Nanobody variants against the chromosome partitioning protein ParB

The site on ParB from Paenibacillaceae posed a mixed chemical problem. Aliphatic side chains and an aromatic ring lay among glutamates and lysines, so a binder had to cover greasy surface while accommodating charges that prefer water. All effects described here came from structures predicted by computer and evaluated at the interface, not from measurement.

Target sequence: MSVFTLKSAMEFASNDDIETWIHLVLNGEGDNVGLSKGLKNKKRYWIGPIEIETRCLDRVVGPESHMEYIEDEEWWNHNINQICKRLEDGWDMPPLIAENRNGTLSVRDGNHRLGALQKLNKEKCHIIIWDDGGVENILKF

Starting nanobody: QLQLVESGGGLVQAGGSMRLSCAASRNIANLLMGWHRQAPGKQRELVAKIFLSYIEYADSVKGRFTISRDNTKNTVYLQMNSLKVEDTAVYYCAARDLLINENYWGQGTQVTVSS

Predicted complex (target, then binder):
């Protein structure tokens, strides 16, 4: 059974163990070892998975010239189309992972999945959020 | 649209206890819920907040106040024990729907702690 699913993330979160799930998937199917290593360089404070409107997320990878990480458009479209097909086939898509940057939710893992959600006009998704100072900086009025 | 209605405020002697209630017009299970207060001449301040299993208190009330909720009744509570004169304030129920990033506030209920 794949741990790269929303169901698995929810199970780990229910046991107060979401950070284990994050590193398990980033070093596994999520294939983002660099983020896993970077996250371990200091204490992080996590909340999620929670549901959020897709429009609230800041995508930082893509073919657009203003992106933090610019990708070749043909490669981008290929990846997005594959993810769209997987979503259409009923994939239990795992949550995206974002950093809280003073109220901006910057997606650090799952930018191609976010691109697919945007292409499909999906209004909502699940996200896991971290903050360097505490969950109170995420959970604010 | 979400409506919040506070109740339970009033006059209480120092050292006493009081429980505030906040009835919500819809399900609150996945909302950030909280209590704030505003004393005369002061800014509104957080007292307590709750989201799922996460609970946080202001330092000035830790050990004396307890936030809780009953999702079946769409109600949030603030149990206030060992009340002090400085706890005198209007207490506001607040909710934030993280899904749409919108805040909601109740009308407030007066708590007056006499010496």
């Amino acid at each position: 059974m794949s741990v790269f699913t929303l169901k698995s993330a929810m199970e780990f979160a229910s046991n107060d163990d979401i950070e284990t799930w994050i590193h398990l998937v980033l070093n596994g199917e999520g294939d983002n070892v660099g983020l896993s290593k970077g996250l371990k360089n200091k204490k992080r404070y996590w909340i999620g998975p929670i549901e959020i409107e897709t429009r609230c997320l800041d995508r930082v990878v893509g073919p657009e010239s203003h992106m933090e990480y610019i990708e070749d458009e043909e490669w981008w479209n290929h990846n997005i189309n594959q993810i769209c097909k997987r979503l259409e086939d009923g994939w239990d898509m795992p949550p995206l992972i974002a950093e809280n940057r003073n109220g901006t939710l910057s997606v650090r893992d799952g930018n191609h999945r976010l691109g697919a959600l945007q292409k499909l006009n999906k209004e909502k998704c699940h996200i896991i959020i971290w903050d360097d100072g505490g969950v109170e900086n995420i959970l604010k009025f | 649209q979400l409506q919040l209605v506070e109740s339970g405020g009033g006059l209480v002697q120092a050292g006493g206890s009081m429980r505030l209630s906040c009835a919500a017009s819809r399900n609150i299970a996945n909302l950030l819920m909280g209590w704030h207060r505003q004393a005369p001449g002061k800014q509104r301040e957080l007292v307590a907040k709750i989201f799922l299993s996460y609970i946080e208190y202001a330092d000035s009330v830790k050990g004396r106040f307890t936030i809780s909720r009953d999702n079946t009744k769409n109600t949030v509570y603030l149990q206030m024990n060992s009340l002090k004169v400085e706890d005198t304030a209007v207490y506001y129920c607040a909710a934030r729907d993280l899904l749409i990033n919108e805040n909601y506030w109740g009308q407030g209920t007066q708590v007056t702690v006499s010496s």

Residues are numbered sequentially along each chain, not by an antibody scheme. Each variant was made from and compared with the template, meaning the best design so far.

1. The first swap was F to I at binder position 51, in CDR2, where the ring had rested against target I47, I50 and L139. Predicted affinity was lower, and the starting design remained the template. The variant could not be placed reliably on the target; the smaller, branched side chain probably covered this hydrophobic patch less well.

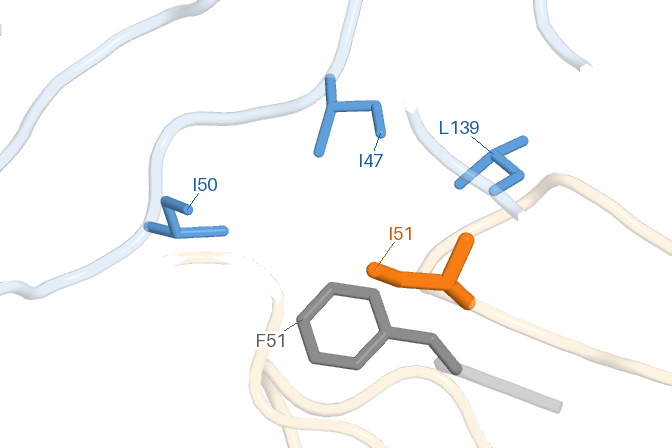
F to I at position 51, with the old side chain gray, the new one orange, and target I47, I50 and L139 blue. Only one of the repeated predictions is pictured each time, with dashes for its possible hydrogen bonds; a bond that most other predictions lack is treated as absent in the text.

2. In CDR3, A to Y at position 94 replaced a methyl group that lay against target F141. The swap was predicted to destabilize the complex and was dropped. No dependable binding arrangement emerged, perhaps because tyrosine took up space needed by the target's ring.

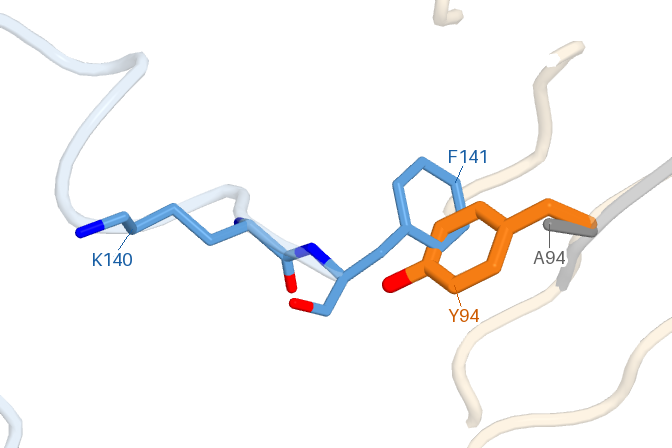
A to Y at position 94, overlaid on the template's pose, with target K140 and F141.

3. This variant combined F to G at position 51 with A to S at position 94. Binder F51 had touched target I47, I50 and L139, and A94 had touched target F141. It was a poorer predicted binder, and neither swap was kept. Its placement was uncertain. Loss of nonpolar contact was a plausible cause, though the two contributions could not be separated.

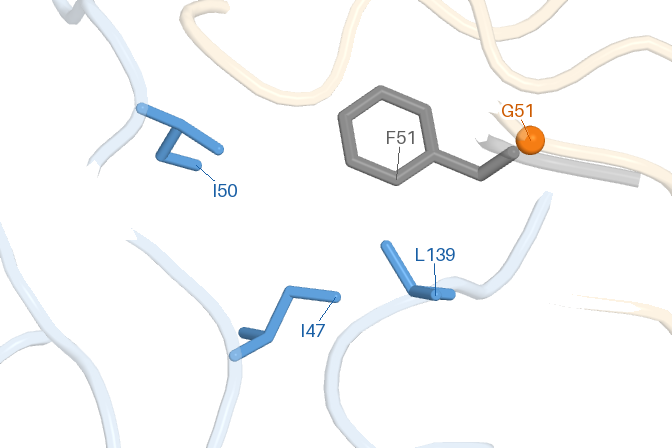
F to G at position 51, overlaid on the template's pose, with target I47, I50 and L139.

4. In CDR1, M to S at position 33 shortened a residue that only grazed target F141. Predicted affinity was about the same, so the template stood. Serine grazed the same ring, suggesting that methionine had added little there. Elsewhere, binder L99 lost its backbone hydrogen bond to target E53, and binder I100 lost contact with that glutamate, at no evident cost.

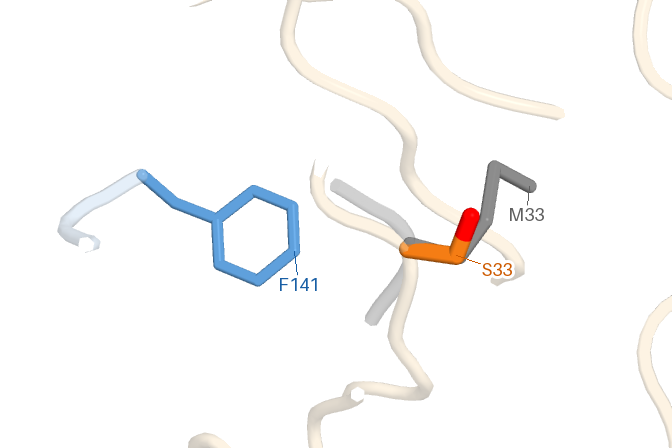
M to S at position 33, with target F141.

5. The swap of Y to V at position 54 removed a CDR2 ring that had leaned on target V135 and L139. The variant was predicted to bind more weakly and was set aside. Its contacts could not be assigned with confidence, but valine may have been too short to reach across these hydrophobic residues.

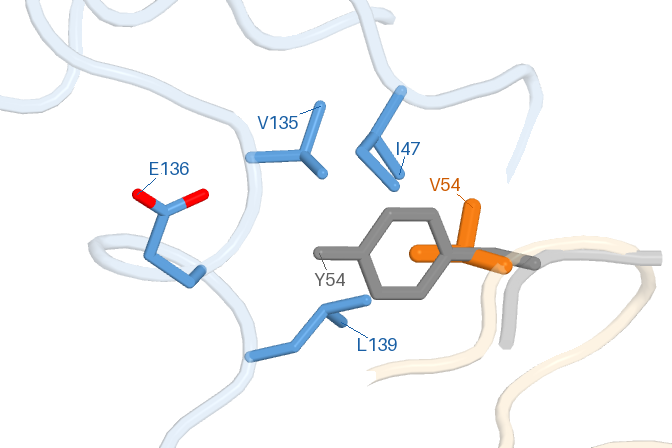
Y to V at position 54, with target I47, V135, E136 and L139.

6. Two swaps came together, E to R at position 56 in CDR2 and L to A at position 99 in CDR3. Binder E56 had sat near the like charge of target E136. Binder L99 had touched target E51, I52, E53 and K124, with a backbone hydrogen bond to E53. The pair was predicted to stabilize the complex, and this variant became the template. R56 formed a salt bridge with target E136, which also gained a salt bridge from binder K49 and a hydrogen bond from binder Y54. A99 kept only the backbone bond. Turning repulsion into attraction was the likely benefit, although neither swap was tested alone.

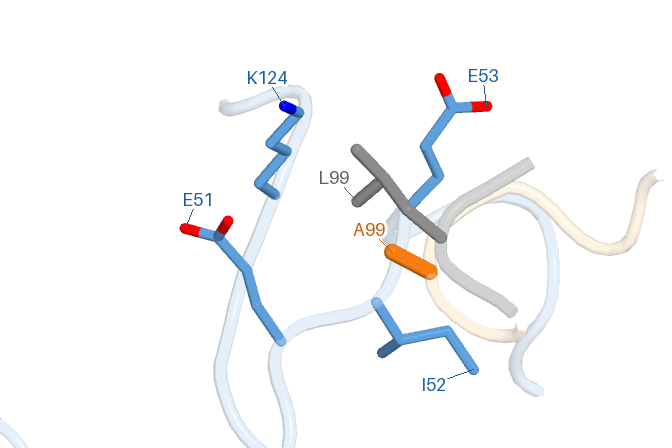
L to A at position 99, with target E51, I52, E53 and K124.

7. G to S at position 34, in CDR1, was paired with Y to R at position 54. The glycine had scarcely reached target F141, while the tyrosine had covered target V135 and L139 and hydrogen-bonded to E136. Predicted affinity was far lower, and the template was retained. No trustworthy pose was found. Losing the ring may have hurt, as in variant 5, but the serine could also have contributed.

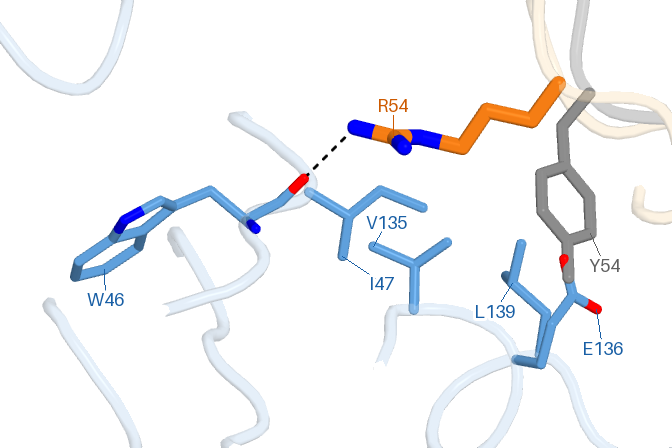
Y to R at position 54, with target W46, I47, V135, E136 and L139.

8. L to F at position 32 enlarged a CDR1 residue nestled against target L139, K140 and F141. This swap was predicted to destabilize the complex severely and was discarded. The binding geometry was unresolved; the space beside the end of the target chain was probably too tight for a rigid ring.

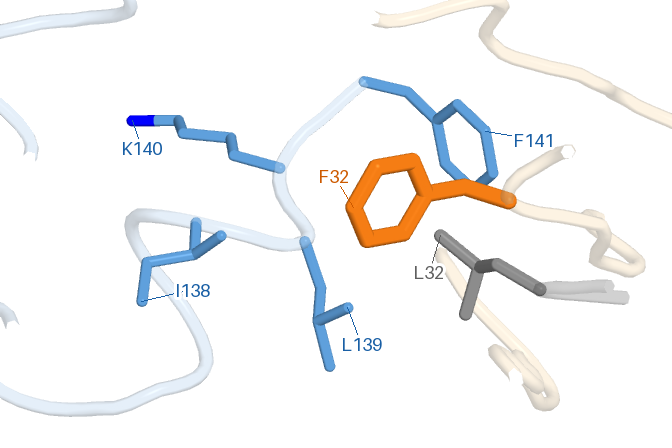
L to F at position 32, with target I138, L139, K140 and F141.

9. L to I at position 32 accompanied A to L at position 95, in CDR3. Binder L32 had contacted target L139, K140 and F141, whereas A95 had merely brushed F141. The result was a poorer predicted binder, and it was not carried forward. I32 kept L139 and F141 but lost K140, and L95 remained marginal. Binder Y54 gained contact with target I47 but lost its hydrogen bond to E136. Leucine's particular shape may have mattered at position 32, though an effect of L95 could not be excluded.

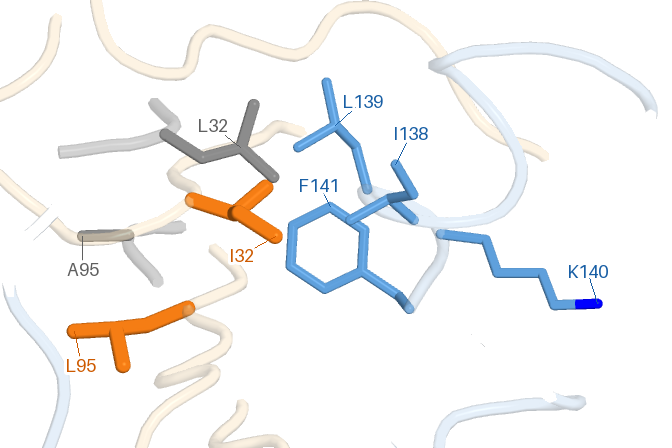
L to I at position 32 and A to L at position 95, with target I138, L139, K140 and F141.

10. In CDR2, S to G at position 53 altered a residue with no consistent target contact. Predicted binding was essentially unchanged, and serine stayed. Glycine made no lasting contact either, which suggested that this position lay outside the working interface.

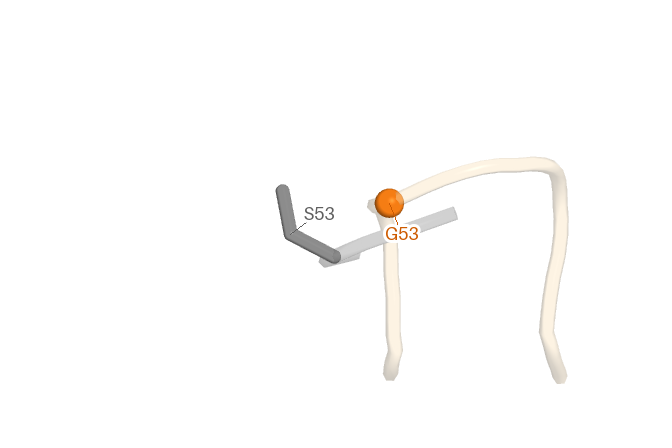
S to G at position 53, with no target residue near enough to draw.

11. This variant joined L to F at position 32 with Y to S at position 54. The leucine had met target L139, K140 and F141, and the tyrosine had met target V135, L139 and E136. It was predicted to bind far more weakly, leaving the template in place. No reliable complex was modelled. F32 alone had produced a large predicted loss in variant 8, so the serine's share was unknown.

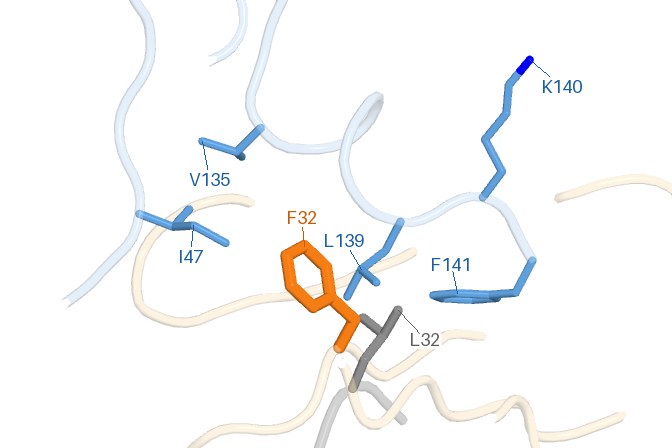
L to F at position 32, with target I47, V135, L139, K140 and F141.

12. Within CDR3, R to W at position 96 came with I to Y at position 100. Binder R96 had hydrogen-bonded to the backbone of target K140 and lain against F141, while binder I100 had touched target E53. This was a much poorer predicted binder, and both swaps were dropped. Its pose was uncertain. Loss of the arginine's hydrogen bond, or crowding by either new ring, could have been responsible.

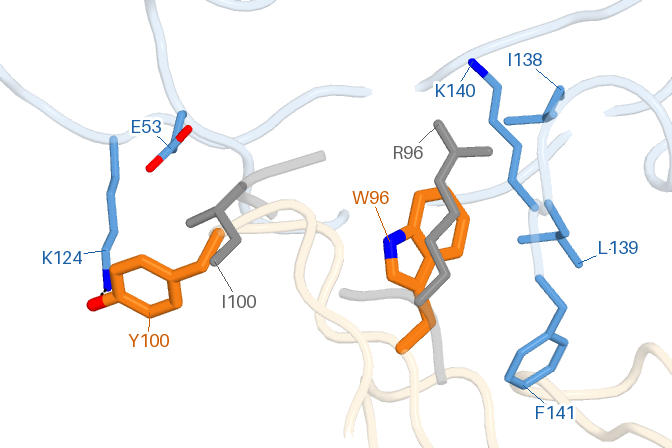
R to W at position 96 and I to Y at position 100, with target E53, K124, I138, L139, K140 and F141.

13. L to F at position 98 changed a CDR3 residue that had only skimmed target I52, I138 and L139. Predicted affinity was far higher, making this the new template. The binder shifted, and F98 settled against target C56 and L105. Binder N30 gained contact with target E53, and binder K49 packed against target L139. The ring probably found a hydrophobic seat that leucine had not used. This apparently outweighed binder Y54 losing target V135 and E136, and binder R26 approaching the like charge of target R55.

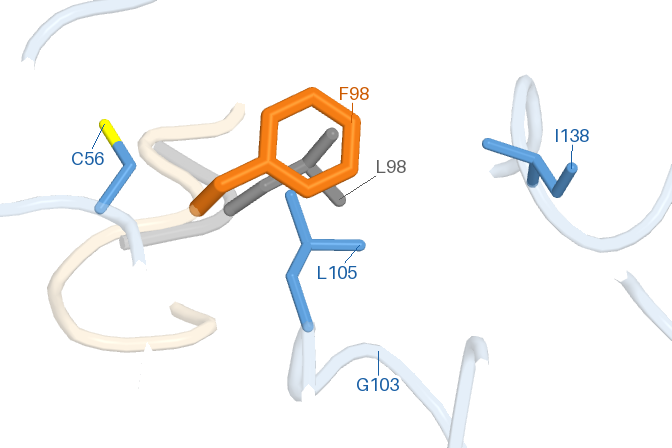
L to F at position 98, with the old binder overlaid on the new pose, and target C56, G103, L105 and I138.

14. In CDR1, N to D at position 30 put a negative charge on a residue touching target E53. Predicted affinity hardly moved, and asparagine was retained. D30 contacted target I52 and E53 and hydrogen-bonded to the E53 backbone, but also sat near that glutamate's charge. The added contacts and the repulsion may have cancelled.

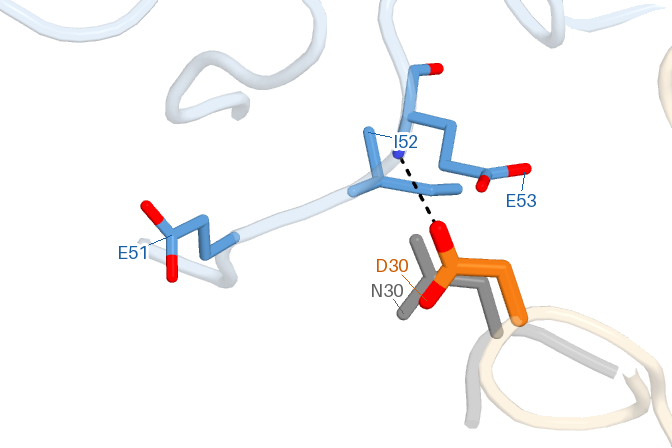
N to D at position 30, with target E51, I52 and E53.

15. L to G at position 52 removed a CDR2 side chain that had rested on target I50. The variant was predicted to bind more tightly and became the template. G52 hardly reached I50, so local contacts did not explain the gain. In CDR1, however, binder R26 formed a salt bridge with target E53, and binder N30 left E53 to touch and hydrogen-bond with target E51. Removing the leucine may have let the neighboring loop settle against this acidic strand.

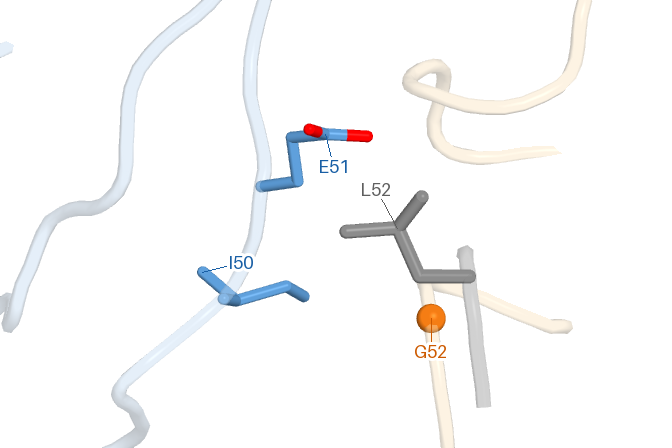
L to G at position 52, with target I50 and E51.

Variant 15 was the best design overall and a far better predicted binder than the start, with a confidently modelled interface. It carried L to G at position 52, E to R at position 56, L to F at position 98 and L to A at position 99.

Final sequence: QLQLVESGGGLVQAGGSMRLSCAASRNIANLLMGWHRQAPGKQRELVAKIFGSYIRYADSVKGRFTISRDNTKNTVYLQMNSLKVEDTAVYYCAARDFAINENYWGQGTQVTVSS

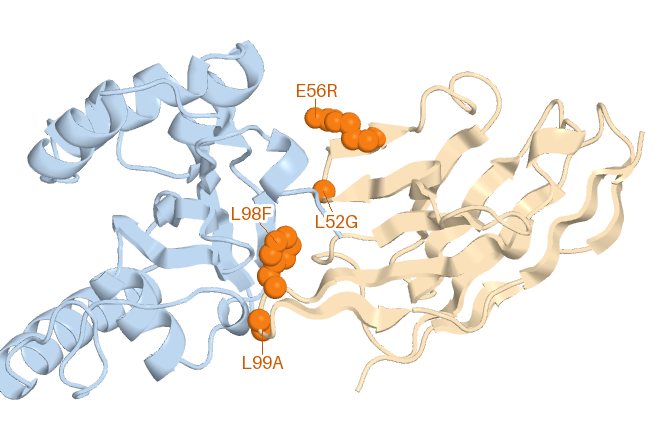
The final complex, with the target pale blue, the binder pale orange, and side chains that differ from the start as orange spheres.

For this target, the predictions favored a close enclosure of its F141 by binder L32, H36, L46, K49, A94, R96 and N103. Within it, they preferred leucine at 32 and a small side chain at 94, with arginine at 96 hydrogen-bonding to the target backbone. They favored aromatic rings at binder positions 51 and 54 over target I47, I50 and L139, and at 98 against target C56 and L105. Positive side chains suited the target's glutamates, with binder K49 and R56 facing E136 and binder R26 facing E53. Glycine was preferred to leucine at 52, and alanine sufficed at 99 alongside R56. The predictions argued against aromatic bulk at 32 or 94, against giving up the rings at 51 or 54 and, less directly, against a negative charge beside target E136.